Nanobody design against a streptococcal thioesterase domain-containing protein

The target was a thioesterase domain-containing protein from Streptococcus, possibly a single domain of it. The site lay mostly on beta strands and partly on loops, and it mixed aliphatic side chains with polar and charged ones.

Target sequence: MSDNHLHEIRVFENFDMVSFEKGHVIVTTEVVDKSLNYYGFAHGGYIFTLCDQISGLVSISTGFDAVTLQSSINYLKSGKLGDTLLIDGRCVHDGRTTKVVDVTVTNQLKQEVAKATFTMFVTGKRKDD

Starting nanobody: QVQLVESGGGLVQAGGSLRLSCAASGYTSSIKLMGWFRQAPGKEREGVAAMNIRSGSILYADSVKGRFTISRDKGKNTVYLQMDSLKPEDTATYYCAAMTRIRRDSDYDQWGQGTQVTVSS

Predicted starting complex, target first:
């Protein structure tokens, strides 16, 4: 059976690191054709993956490797081809075993596109912190 | 740093047109986004139109789509907002803003002084 409806989704084909500070990471990216869903809007999985990767970078910014244990995301507004998305991740709980990261995605008009929360499980301390 | 100077505000009758200008000077190569924001009395400031300076991609607020047009002068660091079919609801102070790579936050970090647009019925 041919699955002609599956669509490759790519994430972070481009990005700018705006800020990388302890517990706070900001990245921008532009929505490209390879990040769209079948209907021509930014794919929900693309948006989620942006948030998930930023939550990992926030954990790294605190000196630790971590993996996602749990997450939730609300999609508030569609992203469109050519939009500049600003992904702002903040560590809101910096625990020994877990870290909690809030992520907000906004567009170039500062409208909220998505909001997510990630519970990160600490897997080790980075030796260069 | 970057400085932004707006011009073109004024009083106009409903259905009329105005053209706002925003001239950027200083370290303009640092600018990533330029946009127009507005704030009416008793309301929060809202985004109206924004342009990615490198790619040229444009986004409009739903309330102004089809009536307002953002553009730029490639020979100068000037961004315009052409406002057509103006309504009393468009009455506000209009601000030019820039997001630069100089500041390390997720917000527009350079703002003009604002110019008043008043639309009478």
């Amino acid at each position: 059976m041919s699955d002609n409806h599956l669509h490759e989704i790519r994430v972070f084909e481009n990005f700018d690191m705006v800020s990388f500070e302890k517990g706070h990471v900001i990245v921008t990216t532009e929505v490209v054709d390879k990040s769209l869903n079948y209907y021509g809007f930014a794919h929900g999985g693309y948006i989620f993956t942006l948030c998930d990767q930023i939550s990992g970078l926030v954990s790294i910014s605190t000196g630790f490797d971590a993996v996602t244990l749990q997450s939730s995301i609300n999609y508030l507004k569609s992203g469109k081809l050519g939009d500049t998305l600003l992904i702002d991740g903040r560590c809101v709980h910096d625990g020994r075993t877990t870290k909690v990261v809030d992520v907000t995605v906004t567009n170039q008009l500062k409208q909220e596109v998505a909001k997510a929360t990630f519970t990160m499980f600490v897997t080790g301390k980075r030796k260069d912190d | 740093q970057v400085q932004l100077v707006e011009s073109g505000g004024g009083l106009v009758q409903a259905g009329g047109s105005l053209r706002l200008s925003c001239a950027a000077s200083g370290y303009t190569s640092s600018i990533k986004l330029m946009g127009w924001f507005r704030q009416a009395p008793g309301k929060e400031r809202e985004g109206v139109a924004a342009m990615n300076i490198r790619s040229g991609s444009i986004l409009y607020a739903d309330s102004v789509k089809g009536r307002f047009t953002i553009s730029r002068d490639k020979g100068k660091n000037t961004v315009y907002l052409q406002m057509d079919s103006l309504k009393p609801e468009d009455t506000a102070t209009y601000y030019c803003a820039a997001m630069t790579r100089i500041r390390r936050d997720s917000d527009y970090d350079q703002w003009g002084q604002g110019t008043q647009v008043t639309v009478s019925s």

Residues are numbered sequentially along each chain, not by an antibody scheme. All structures and outcomes here were predicted computationally rather than measured, and real binding may differ. Each round mutated the working design, meaning the best one so far.

Round 1 combined Arg54Asn in CDR2 with Arg104Ser in CDR3. Arg54 had formed a salt bridge with target Glu30, while Arg104 only grazed target Val18, Ser19, Glu21 and Ile26. The pair appeared to lower predicted affinity and was dropped. The variant could not be placed reliably on the target. Loss of the salt bridge was a plausible cause, although neither mutation was tried alone.

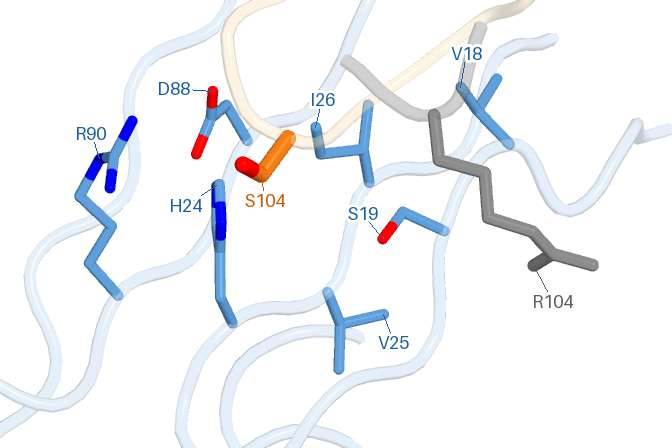
Arg104Ser overlaid on the earlier pose, with the old side chain gray, the new one orange and target residues, including Val18, Ser19 and Ile26, blue. Throughout, dashed lines are the polar contacts of just the one model drawn; the text follows the consensus of the predictions, so the two can differ.

Round 2 made Leu33Ser in CDR1, where the leucine had rested against target Thr84 and Gln108. This variant was predicted to bind less tightly than the working design, so leucine stayed. No dependable binding arrangement emerged, but a small polar serine probably could not cover the surface that leucine had buried.

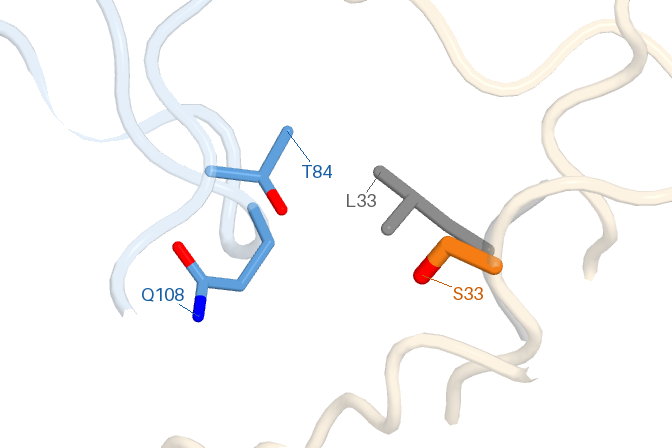
Leu33Ser overlaid on the earlier pose, beside target Thr84 and Gln108.

Round 3 made Met99Tyr in CDR3, replacing a side chain that lay against target Leu86. Following this mutation, the modelled complex was far more stable, and the variant became the working design. Tyrosine kept the Leu86 contact and also reached target Thr28, which lost its hydrogen bond to binder Lys32. A broad, rigid ring probably covered the strand surface better than flexible methionine.

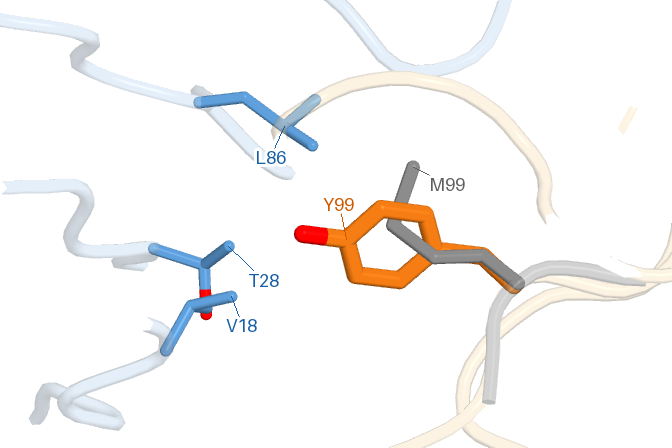
Met99Tyr with target Val18, Thr28 and Leu86.

Round 4 made Asp105Ser in CDR3, where the aspartate had only brushed target Val18 and Ile26. The mutation seemed to raise predicted affinity and was kept. Serine made the same faint contacts, so these did not explain the gain. Removing a charge from beside hydrophobic residues may have helped.

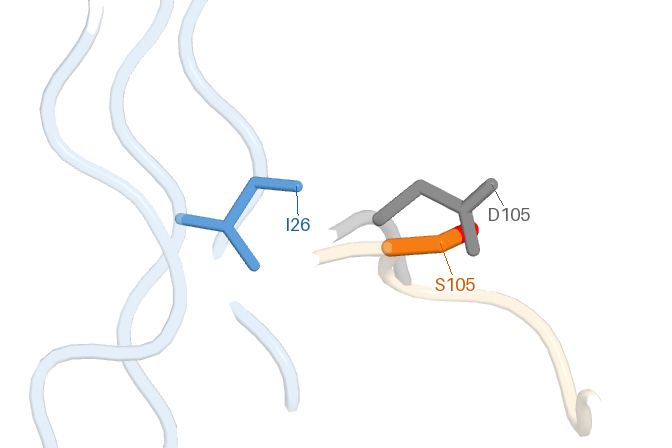
Asp105Ser with target Ile26.

Round 5 made Ala50Leu in CDR2, where the alanine had sat against target Gln108. The variant was expected to bind far less tightly and was set aside. Leucine touched target Gln108 and Leu109. Binder Lys32 replaced Tyr99 in packing against target Thr28, and binder Ser55 gained a hydrogen bond to target Glu30. These scattered changes suggested that the extra bulk had shifted the nanobody into a poorer fit.

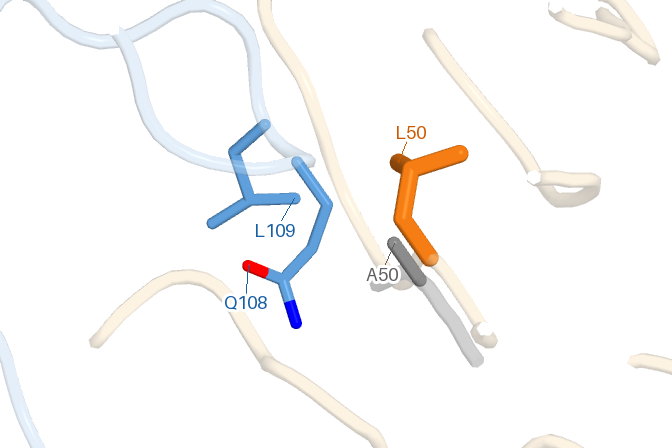
Ala50Leu with target Gln108 and Leu109.

Round 6 paired Ile58Trp with Leu59Phe in CDR2. Ile58 had made no consistent contact, whereas Leu59 lay against target Asn107, Gln108 and Leu109. With both mutations, the computed complex was less stable, and neither was kept. Trp58 found no steady partner. Phe59 retained Gln108 but traded its other contacts for target Gly82 and Asp83, and a salt bridge between binder Arg104 and target Glu21 disappeared. The phenyl ring may have fitted less well than leucine, though the tryptophan could also have contributed.

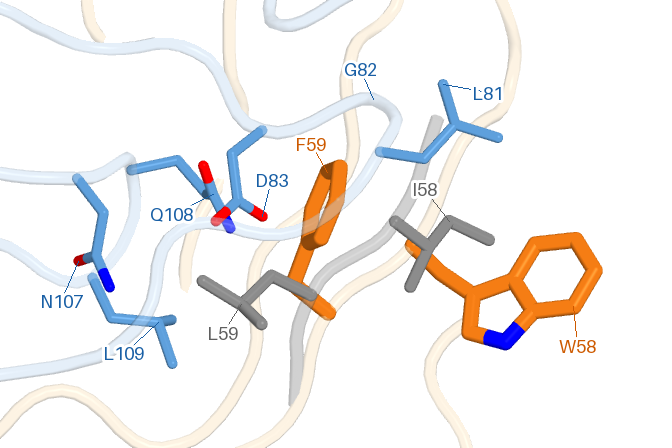
Leu59Phe and Ile58Trp with target Gly82, Asp83 and Asn107 to Leu109.

Round 7 made Ser106Tyr in CDR3. The serine had touched target Ile26 and Asp88, hydrogen bonding to Asp88 and, through its backbone, to target Lys110. The mutation left predicted affinity much lower and was discarded. Tyr106 lay against target Ile26 and Leu86 without those hydrogen bonds, while binder Tyr99 lost its packing against target Thr28 and Leu86. The new ring seemed to compete with Tyr99 for the same surface.

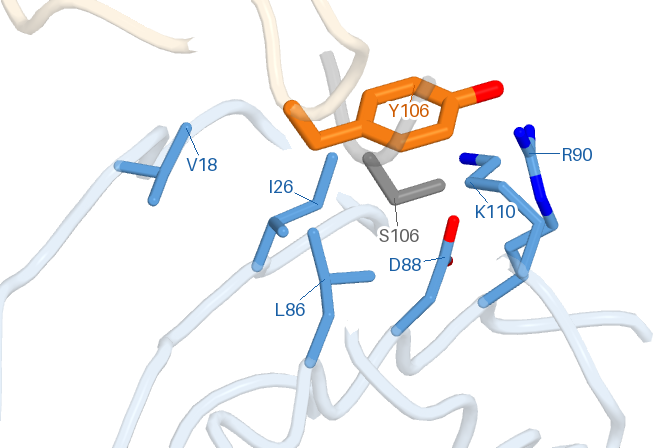
Ser106Tyr with target Ile26, Leu86, Asp88 and Lys110.

Round 8 made Ile58Leu, at a CDR2 position with no lasting target contact. The variant was predicted to bind about as tightly as the working design, which kept its isoleucine. Leucine did not engage the target either, as might be expected of a conservative swap outside the contact surface.

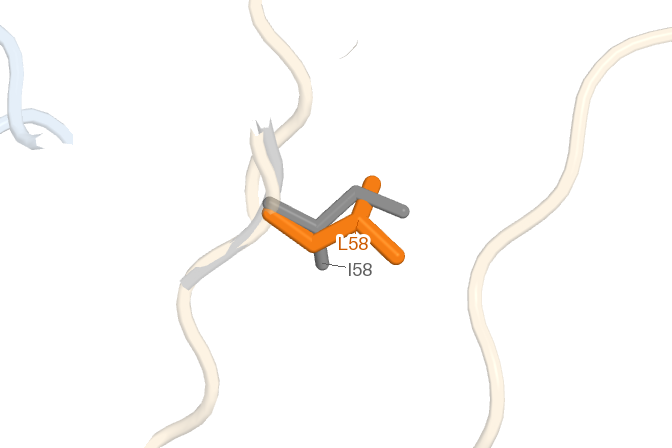
Ile58Leu, with no target residue near enough to be drawn.

Round 9 combined Ser57Asn in CDR2 with Arg103Ala and Arg104Lys in CDR3. Ser57 had rested on target Gly82, Arg103 had no regular partner, and Arg104 formed a salt bridge with target Glu21. After these mutations, the modelled complex was more stable, and all three were carried forward. Asn57 kept Gly82 and added a hydrogen bond to target Gln108. Ala103 grazed target Val18, Lys104 lightly touched target Val18, Ser19 and Ile26, and binder Ser106 gained a hydrogen bond to target Lys110. The new hydrogen bonds may have outweighed the lost salt bridge, but no single mutation could be credited.

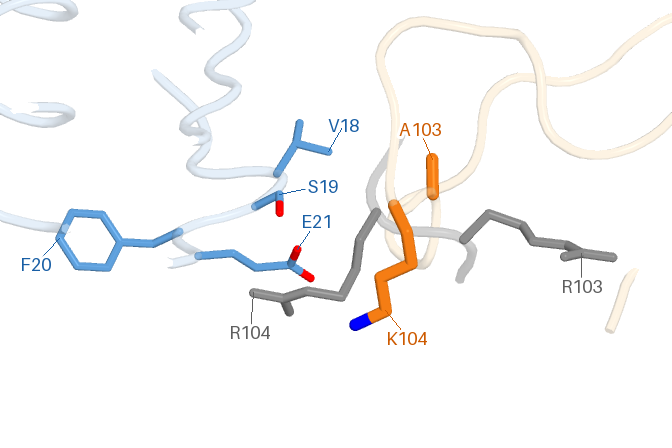
Arg104Lys and Arg103Ala with target Val18, Ser19, Phe20 and Glu21.

Round 10 combined Asn57Ser in CDR2 with Tyr99Lys and Ala103Ser in CDR3. Asn57 had contacted target Gly82 and Gln108, Tyr99 had covered target Leu86, and Ala103 had skimmed target Val18. The set appeared to reduce predicted affinity sharply and was dropped. Ser57 kept Gly82 but lacked the hydrogen bond to Gln108, Lys99 only brushed Val18 and Leu86, and Ser103 still skimmed Val18. Binder Ser106 also lost hydrogen bonds to target Asp88 and Lys110. Putting a charge in place of a ring over hydrophobic surface was a likely cause, though it was not isolated.

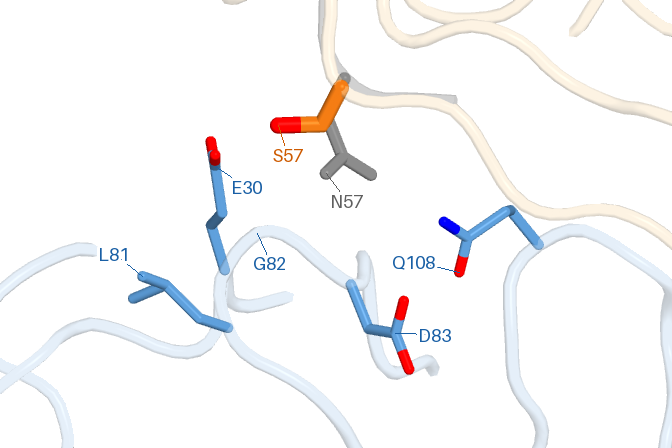
Asn57Ser with target Glu30, Gly82 and Gln108.

Round 11 made Lys32Leu in CDR1. The lysine had formed a salt bridge with target Asp16 and a hydrogen bond with target Thr28. The variant was computed to bind about as tightly as the working design and was not adopted. Leucine rested against Asp16, which now paired with binder Arg54, while binder Ser55 and Asn57 gained hydrogen bonds to target Glu30. These CDR2 contacts may have made up for the missing lysine.

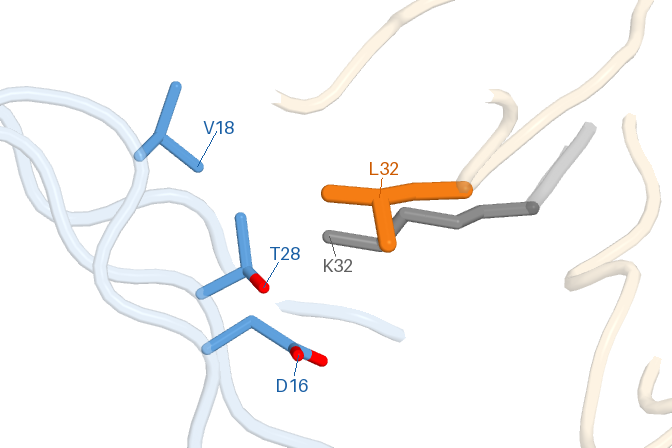
Lys32Leu with target Asp16, Val18 and Thr28.

Round 12 paired Asn57Asp in CDR2 with Lys104Ala in CDR3. Asn57 had touched target Gly82 and hydrogen bonded to target Gln108, and Lys104 had only glancing contact with target Val18, Ser19 and Ile26. Following the pair, the predicted complex was about equally stable, so the working design stood. Asp57 kept Gly82 without the hydrogen bond, and Ala104 remained peripheral. The backbone of binder Ile58 gained a hydrogen bond to target Lys80, which no longer sat near the like charge of framework Lys65. Gains and losses may have cancelled.

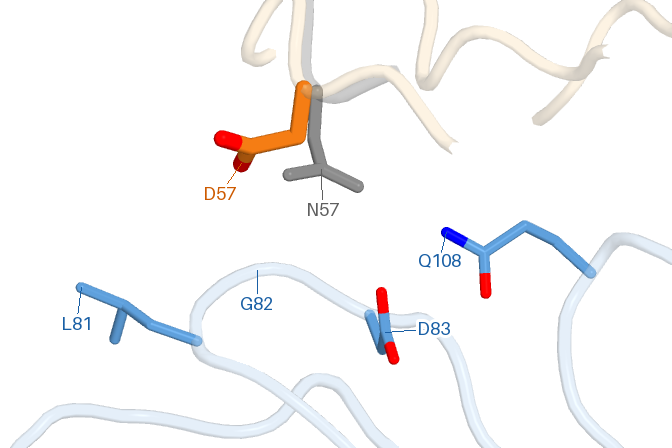
Asn57Asp with target Leu81, Gly82, Asp83 and Gln108.

Round 13 combined Asn52Pro in CDR2 with Tyr99Thr and Asp107Lys in CDR3. Asn52 had hydrogen bonded to target Glu30, Tyr99 had lain on target Leu86, and Asp107 had formed a salt bridge with target Lys110. Predicted affinity came out far lower, and the mutations were discarded. The variant's position on the target was too uncertain to assign contacts. Any of the three could have hurt, since proline cannot donate a hydrogen bond, threonine covers less surface than tyrosine, and lysine would repel Lys110.

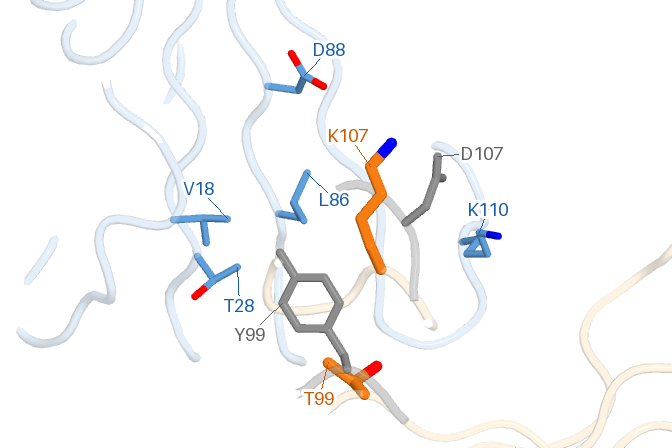
Asp107Lys and Tyr99Thr with target Thr28, Leu86, Asp88 and Lys110.

Round 14 paired Asn52His with Tyr99Asn, replacing the binder's hydrogen bond partner for target Glu30 and its ring over target Leu86. This variant was expected to bind far less tightly and was not kept. It had no trustworthy modelled placement. Loss of the ring would fit the other results at position 99, but histidine at 52 could have shared responsibility.

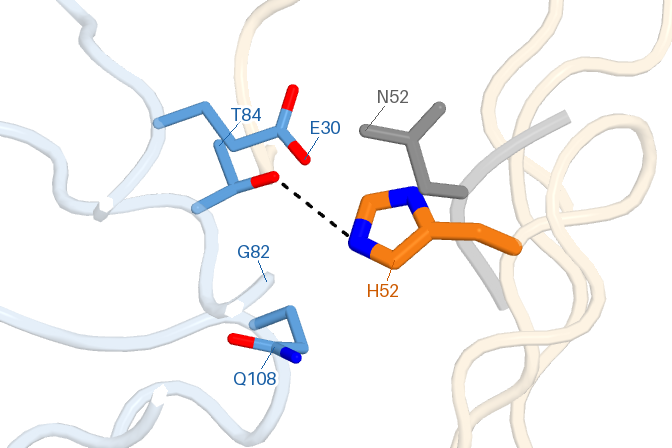
Asn52His with target Glu30, Gly82, Thr84 and Gln108.

Round 15 paired Lys32Leu in CDR1 with Ser106Leu in CDR3. Lys32 had made polar contacts with target Asp16 and Thr28, while Ser106 had touched target Leu86 and hydrogen bonded to target Asp88 and Lys110. Following these mutations, the modelled complex was more stable, and both were kept. Leu32 rested on Asp16, which again paired with binder Arg54, and Leu106 spread across target Leu86, Asp88, Thr104 and Thr106. Binder Leu33 gained packing against target Leu86, as did binder Asn52 against target Glu30, while binder Phe37 and Tyr108 lost theirs against Lys110. Because Lys32Leu alone had made little difference, Ser106Leu probably supplied the gain, at least in this pairing. Unlike tyrosine, leucine at 106 seemed to fit alongside Tyr99.

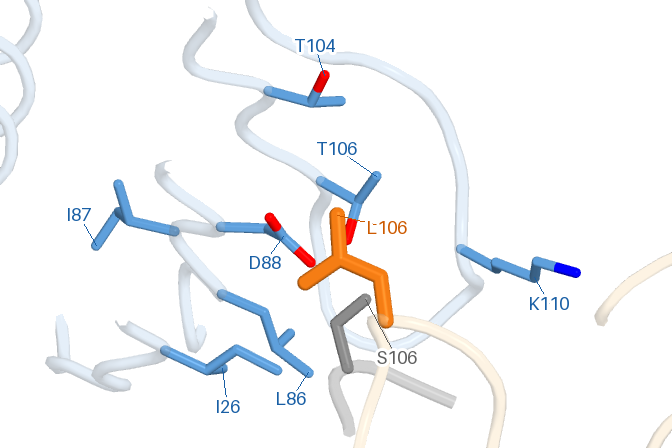
Ser106Leu with target Leu86, Asp88, Thr104 and Thr106.

The best design overall came from round 15 and carried Lys32Leu, Ser57Asn, Met99Tyr, Arg103Ala, Arg104Lys, Asp105Ser and Ser106Leu. It was predicted to bind far better than the starting nanobody, with a confidently modelled interface.

Final nanobody: QVQLVESGGGLVQAGGSLRLSCAASGYTSSILLMGWFRQAPGKEREGVAAMNIRSGNILYADSVKGRFTISRDKGKNTVYLQMDSLKPEDTATYYCAAYTRIAKSLDYDQWGQGTQVTVSS

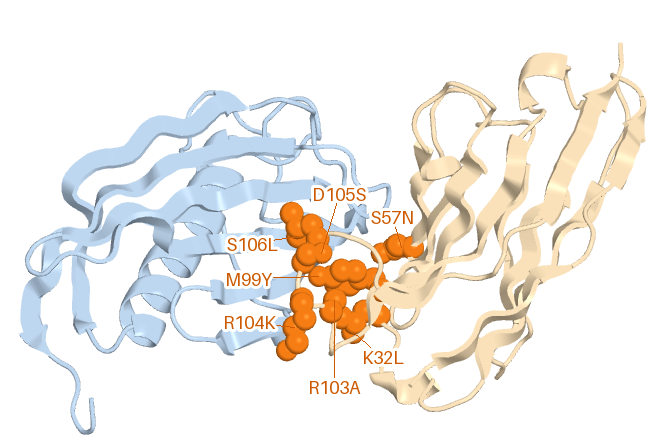
The final complex, with the target pale blue, the nanobody pale orange and side chains that differ from the start as orange spheres.

Overall, the predictions favored a binder that covered the strand surface around target Leu86, using tyrosine at position 99 and leucines at 33 and 106. Beside target Gln108, they preferred a small alanine at 50 and retained leucine at 59. Polar contacts surrounded this core in the best design: binder Arg54 and Arg101 paired with target Asp16, Lys104 with target Glu21, and Asp107 with target Lys110, while Asn52, Ser55 and Asn57 gathered around target Glu30. Binder position 32 accepted lysine or leucine, 58 accepted isoleucine or leucine, and 105 did better with serine than aspartate. The predictions disfavored shrinking Leu33 to serine, enlarging Ala50 to leucine, or placing a competing ring at 106. Every variant that gave up Tyr99 also fared far worse, although each carried other mutations.